Interviewer: A phenylalanine sits on a strand of the target, the DUF2251 domain-containing protein from Dyadobacter, within reach of all three CDR loops of a nanobody. Here are the two chains, each numbered sequentially, so the nanobody follows no antibody scheme.

Target: MKLDITHNYKIGHDTFIHSFSPTQNFGVAFEDDMTTGVFYAINKSEQPEVLDGLHIYNVADIIEKTLPTELQIGWSDDGWSAFLIINKHYHAIFDFGLRAGYCRNGIPENTGEWTLVNERQLTEEVMAKYLAPDEQRS

Starting nanobody: QVQLAESGGGLVQPGGSLRLSCSASGGFDSIKMQGWYRQAPGKQRELVASIVKTGPGNTNYADSVKGRFTISRDNVEKRVYLEMNNLKPEDTAVYYCNAWSSRTFYWGQGTQVTVSS

Predicted complex (target, then binder):
């Protein structure tokens, strides 16, 4: 995995961060619109569009909002998977090859538009499959 | 609804420069990300450059234009610019501005750039 973005922000402050795959015609964006934090998958081909969105948090549910929050976005070495990392913890994955989106709370349910994989929850079992590339496991 | 308008296209000699401008009616401050795309005849539309409203590393460029093109956002003039330097015949295309607002991409009508002697 290669990190593209490292950014400090405060939860509940208007925030928009984006990253494009280094090798593929995909991208991701994170937005805190002062009510929710959401991670989006983007097709950046000839007609860019929003493909999927994963709910990350409700601002109202967050107790500690005064300290800086570290947000990181990384990509798999082949550029087919994107990772959202908040305060050193994985919060979401988009897999553009499988057409899957996973987040910790598993919301929203897959509507079947772009996303093919119905499993939405980023469990330890799911996470393990993405953290174990053959030559990158050192 | 965001409506975008491009300007600044034209005919220029190889090695020349142009500055494209993108204005937004009814929503510049709500726009989170803008980009410039181009489409040459018989080719697919491709990303040239993008810029986000805030945040680190807020610009991205296609490899073919790195070092020659610069995207910028002017919050006072409420415009996004593409400064194109050292233009090549391969840069000949219709250039489109787009913008992300409210989970949607909006597009301009395009402006023609022709690099020819």
């Amino acid at each position: 995995m290669k990190l593209d973005i490292t950014h400090n922000y405060k939860i509940g402050h208007d925030t928009f961060i984006h990253s494009f795959s280094p090798t593929q015609n995909f991208g991701v964006a994170f937005e805190d619109d002062m009510t929710t934090g959401v991670f989006y998958a983007i097709n950046k081909s000839e007609q860019p569009e929003v493909l999927d969105g994963l709910h990350i948090y409700n601002v109202a549910d967050i107790i500690e909002k005064t300290l800086p929050t570290e947000l990181q976005i990384g990509w798999s070495d082949d550029g087919w998977s994107a990772f959202l990392i908040i305060n050193k913890h994985y919060h979401a994955i988009f897999d553009f090859g499988l057409r899957a989106g996973y987040c910790r709370n598993g919301i929203p349910e897959n509507t079947g538009e772009w996303t093919l994989v119905n499993e939405r929850q980023l469990t330890e079992e799911v996470m393990a499959k993405y953290l174990a590339p053959d030559e990158q496991r050192s | 609804q965001v409506q975008l308008a491009e300007s600044g296209g034209g005919l220029v000699q190889p090695g020349g420069s142009l500055r494209l401008s993108c204005s937004a009616s009814g929503g510049f401050d709500s726009i989170k990300m803008q980009g410039w795309y181009r489409q040459a005849p018989g080719k697919q539309r491709e990303l040239v450059a993008s810029i986000v409203k805030t945040g680190p590393g807020n610009t991205n460029y296609a490899d073919s234009v790195k070092g020659r093109f610069t995207i910028s956002r002017d919050n006072v003039e409420k415009r996004v610019y593409l400064e194109m330097n050292n233009l090549k015949p391969e840069d000949t295309a219709v250039y489109y501005c787009n913008a992300w607002s409210s989970r949607t991409f909006y597009w301009g009508q395009g402006t023609q750039v022709t690099v020819s002697s």

How do they meet?

Designer: All the structures and binding effects here are computed predictions, not measurements. That phenylalanine is the target's F16, and the binder's K32, M33, V52 and W100 surround it. Nearby, the binder's S50 and N60 hydrogen-bond to the target's H18. CDR3 also covers the target's Y40, I42 and V50, while framework residues meet its loop at E46 and P48.

Interviewer: Each mutant is compared with the working design, the best so far. What does K32V do in the binder's CDR1?

Designer: Predicted affinity is essentially unchanged, so the working design keeps lysine. K32 forms a salt bridge with the target's D14 and lies against F16. Valine retains the F16 contact but has no charge for the bridge, and the binder's N60 also loses its hydrogen bond to H18. Neither interaction seems essential here.

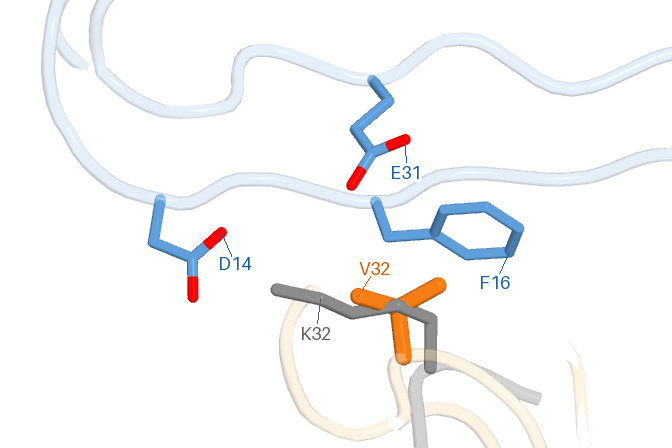
K32V beside D14, F16 and E31, with the old side chain gray, the new one orange and target residues blue. Here and below, any dashes link polar atoms that lie close in one sampled model; a bond that most other predictions lack is treated as absent in the text.

Interviewer: What about K32F together with F105S in CDR3?

Designer: The pair is predicted to destabilize the complex and is set aside. The mutant has no reliable placement, so I can only reason from the old contacts. Phenylalanine cannot form the bridge to D14, and a small, polar serine would replace a ring lying against the target's I42, P48 and E49. Either substitution could be responsible.

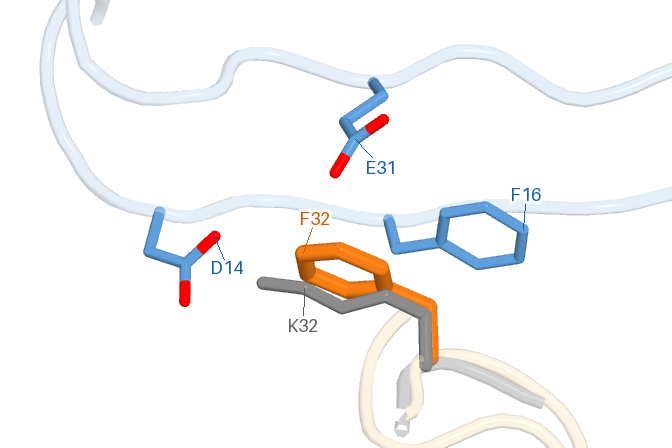
K32F near the target's D14, F16 and E31, with the mutant laid onto the earlier design's pose.

Interviewer: And T54S, in CDR2?

Designer: Predicted affinity holds about level, and threonine stays. T54 only grazes the target's F16, and serine, a methyl group smaller, makes no consistent contact. The N60 hydrogen bond to H18 disappears again. In this arrangement, the threonine methyl appears to contribute little.

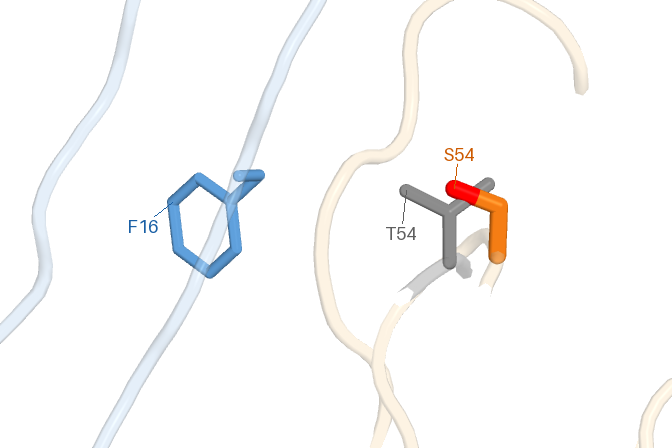
T54S next to the target's F16.

Interviewer: Staying in CDR2, how does S50T with V52K fare?

Designer: Predicted affinity falls, and neither is kept. The binder's S50 hydrogen-bonds to the target's H18, while V52 rests against F16 and H18. Threonine retains a hydroxyl but adds a methyl, and lysine brings a long, charged chain toward those rings. Crowding is plausible, but the new arrangement is uncertain and the two effects cannot be separated.

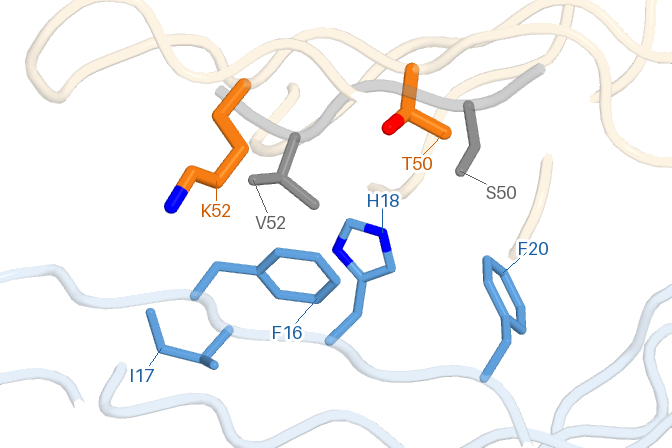
V52K and S50T with the target's F16, I17, H18 and F20.

Interviewer: Suppose V52Q is combined with W100V in CDR3.

Designer: Predicted affinity decreases sharply, so the working design stands. W100 spans a largely hydrophobic patch made of the target's F16, A29, Y40, I42 and V50. Valine would cover much less of it, while glutamine puts a longer, polar group beside F16 and H18. Both may cost something, though no dependable pose emerges to show how.

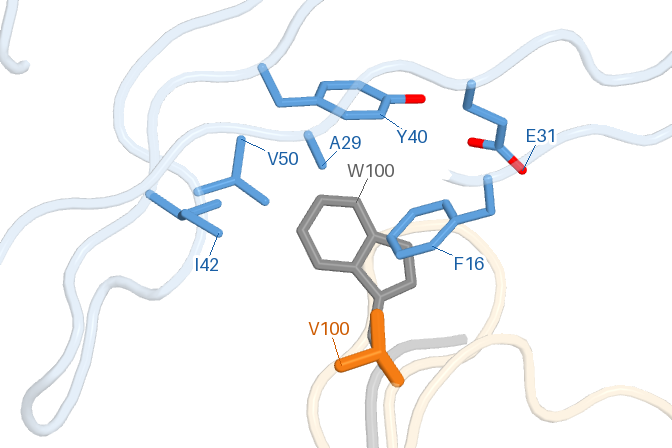
W100V amid the target's F16, A29, E31, Y40, I42 and V50.

Interviewer: What happens with K32I alone?

Designer: Predicted affinity decreases, and lysine remains. Isoleucine cannot pair with the target's D14, but neither can valine, which is tolerated, so the lost charge is an incomplete explanation. The larger branched chain may fit awkwardly beside F16. With the mutant's placement unresolved, the contacts cannot settle it.

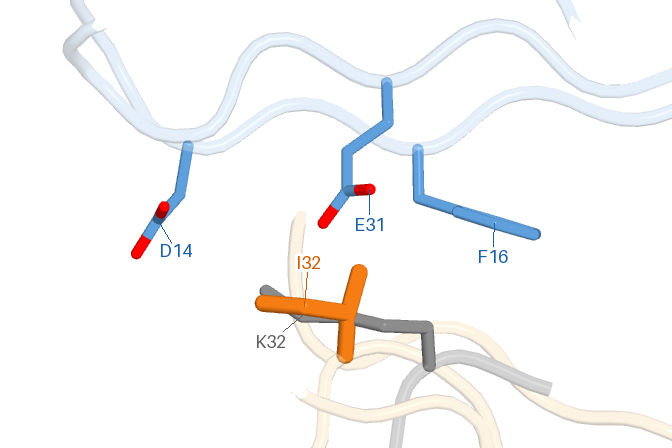
K32I beside the target's D14, F16 and E31.

Interviewer: And W100K by itself?

Designer: It is predicted to destabilize the complex severely and is dropped. There is no trustworthy pose, but lysine would replace a broad ring with a charged tip among the target's F16, I42 and V50. Stripping water from a charge is costly, so I infer that this patch prefers a nonpolar partner.

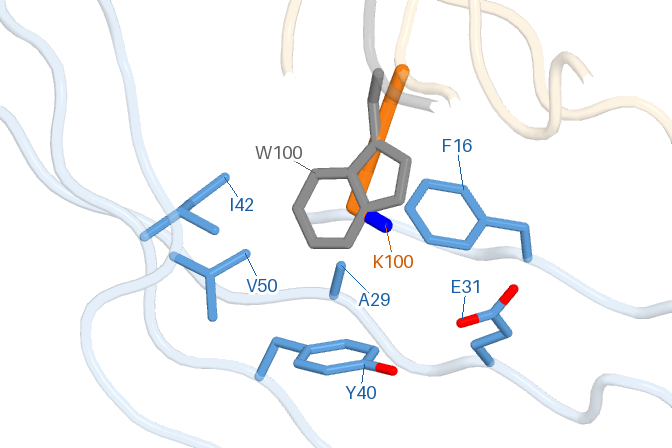
W100K with the target's F16, A29, E31, Y40, I42 and V50.

Interviewer: Elsewhere in CDR3, what comes of R103Y with F105L?

Designer: Predicted affinity falls, so both original residues stay. R103 lies along the target's Y40 and hydrogen-bonds to it, which a rigid tyrosine may not reproduce. Leucine remains hydrophobic but lacks the flat face that F105 presents to I42, P48 and E49. The mutant's position is unclear, and neither substitution can be singled out.

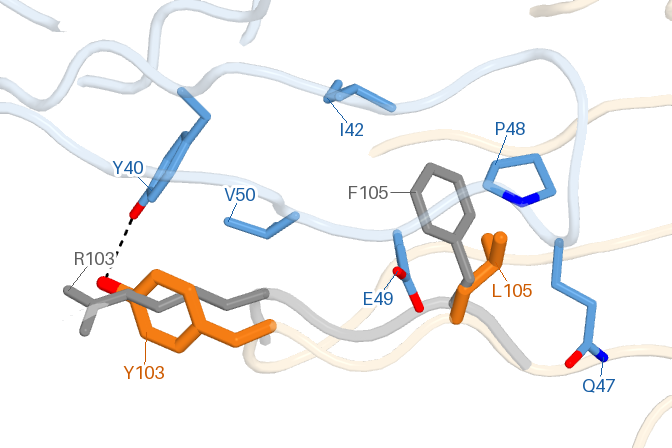
F105L and R103Y with the target's Y40, I42, Q47, P48, E49 and V50.

Interviewer: How about W100F?

Designer: Predicted affinity scarcely moves, and the working design retains tryptophan. Phenylalanine still meets the target's F16 and V50 but no longer reaches A29, Y40 or I42. The binder's M33 also loses touch with F16, and N60 loses its bond to H18. Apparently a smaller nonpolar residue can serve here without covering the whole patch.

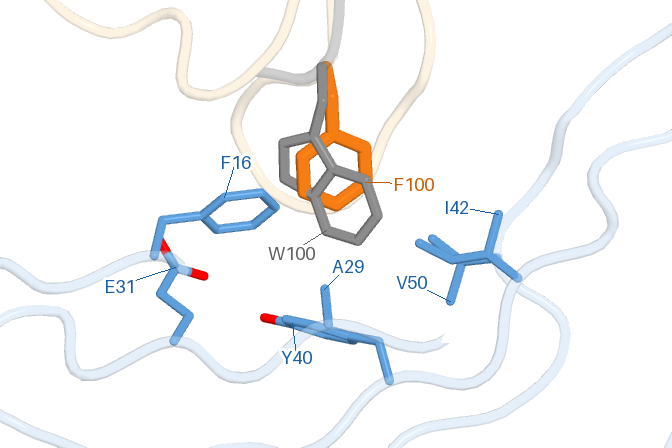
W100F among the target's F16, A29, E31, Y40, I42 and V50.

Interviewer: Back in CDR1, what does K32R do?

Designer: Predicted affinity rises steeply, and this mutant becomes the working design. Arginine preserves the salt bridge to the target's D14 and the contact with F16, then adds a salt bridge to E31 and a hydrogen bond to the T15 backbone. Its broad, flat guanidinium group can donate hydrogen bonds in several directions, which probably lets it engage both acids where lysine engages only D14. The gain comes despite losing the N60 bond to H18.

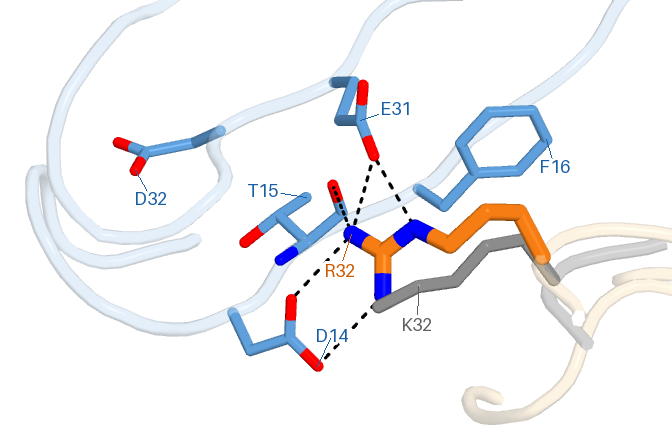
K32R with the target's D14, T15, F16, E31 and D32.

Interviewer: With arginine in place, what is the effect of V52G?

Designer: It is predicted to stabilize the complex greatly, and it joins K32R in the working design. Glycine gives up valine's contacts with the target's F16 and H18, apart from a light brush with H18, but its neighbors gain. The binder's S50 now presses against H18, T54 hydrogen-bonds to the F16 backbone, and N58 meets I17. Removing the side chain probably lets CDR2 settle closer to the target strand, perhaps helped by glycine's backbone freedom.

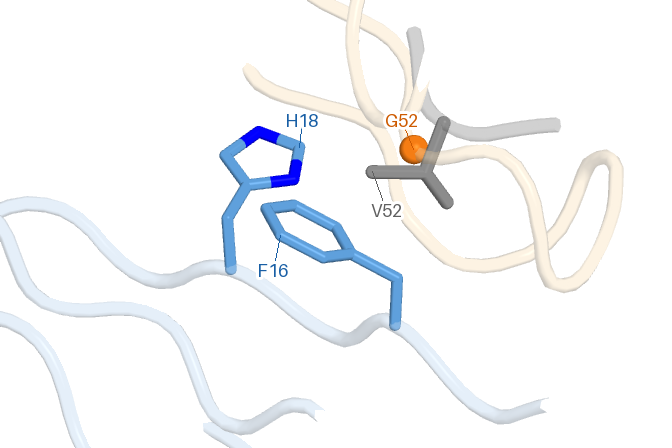
V52G beside the target's F16 and H18.

Interviewer: From there, what about G52E?

Designer: Predicted affinity decreases, so glycine stays. Glutamate itself touches the target's F16, I17 and H18 and hydrogen-bonds to both the side chain and backbone of H18. The binder's P56 gains contact with H7 too. However, S50 no longer presses against H18, N58 leaves I17, and a salt bridge from the binder's K53 to D14 is lost. A residue can look well connected while apparently costing its neighbors more than it supplies.

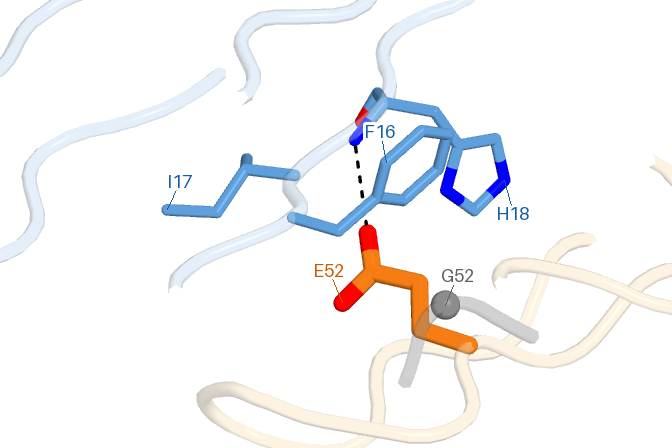
G52E with the target's F16, I17 and H18.

Interviewer: What happens when W100M and F105W go in together?

Designer: Predicted affinity increases, and both are carried forward. Methionine keeps only the target's F16 from the patch that W100 covers. The new tryptophan at 105 retains I42, P48 and E49 and extends to V50. A slim, flexible residue at 100 may leave room for a larger ring at 105, but the credit belongs to the pair, since neither appears alone.

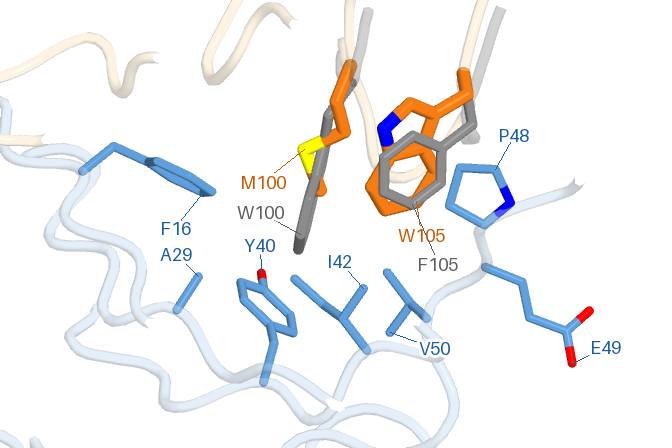
F105W and W100M with the target's F16, A29, Y40, I42, P48, E49 and V50.

Interviewer: And W105I on that background?

Designer: Predicted affinity falls a long way, and tryptophan is retained. Isoleucine still touches the target's P48 and E49 but loses I42 and V50. Being hydrophobic is evidently insufficient: this position seems to need the reach of a broad ring, perhaps especially with methionine at 100.

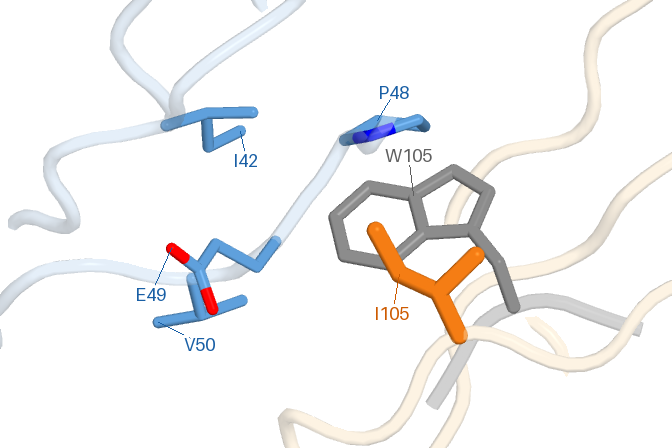
W105I beside the target's I42, P48, E49 and V50.

Interviewer: What does G52Y do in CDR2?

Designer: It is predicted to destabilize the complex heavily, so glycine remains. Glycine only skims the target's F16 and H18, and tyrosine would put a bulky ring between the loop and that strand. No credible pose is available to confirm a clash, but the result fits the idea that CDR2 needs room to approach.

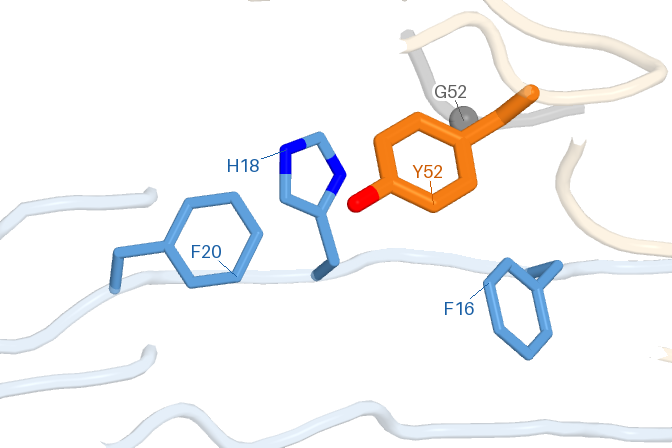
G52Y near the target's F16, H18 and F20.

Interviewer: Which design comes out best overall?

Designer: The one carrying K32R, V52G, W100M and F105W. Its predicted affinity is far above the starting nanobody's, and its interface is modelled with confidence.

Final nanobody: QVQLAESGGGLVQPGGSLRLSCSASGGFDSIRMQGWYRQAPGKQRELVASIGKTGPGNTNYADSVKGRFTISRDNVEKRVYLEMNNLKPEDTAVYYCNAMSSRTWYWGQGTQVTVSS

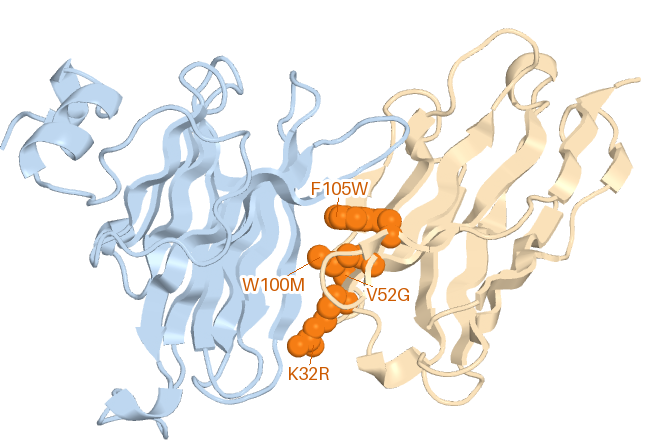
The whole final complex, with the target pale blue, the binder pale orange and side chains that differ from the start as orange spheres.

Interviewer: So what does this target want from a binder?

Designer: The predictions favor arginine at binder position 32, bridging the target's D14 and E31 while lying against F16. They favor glycine at 52, with neighboring S50, T54 and N58 hydrogen-bonding along the strand from F16 to H18, and K53 pairing with D14. In CDR3 they favor a nonpolar residue at 100 against F16 and a broad aromatic at 105 across I42, P48, E49 and V50, with methionine and tryptophan the best pairing tried. R103 holds Y40, and framework residues cover F20 and the loop around P48, though their individual importance is untested.

The predictions argue against isoleucine at 32, long or bulky side chains at 52, lysine at 100 and a smaller aliphatic residue such as isoleucine at 105. Added contacts at one position are worth having only if its neighbors can still fit the target.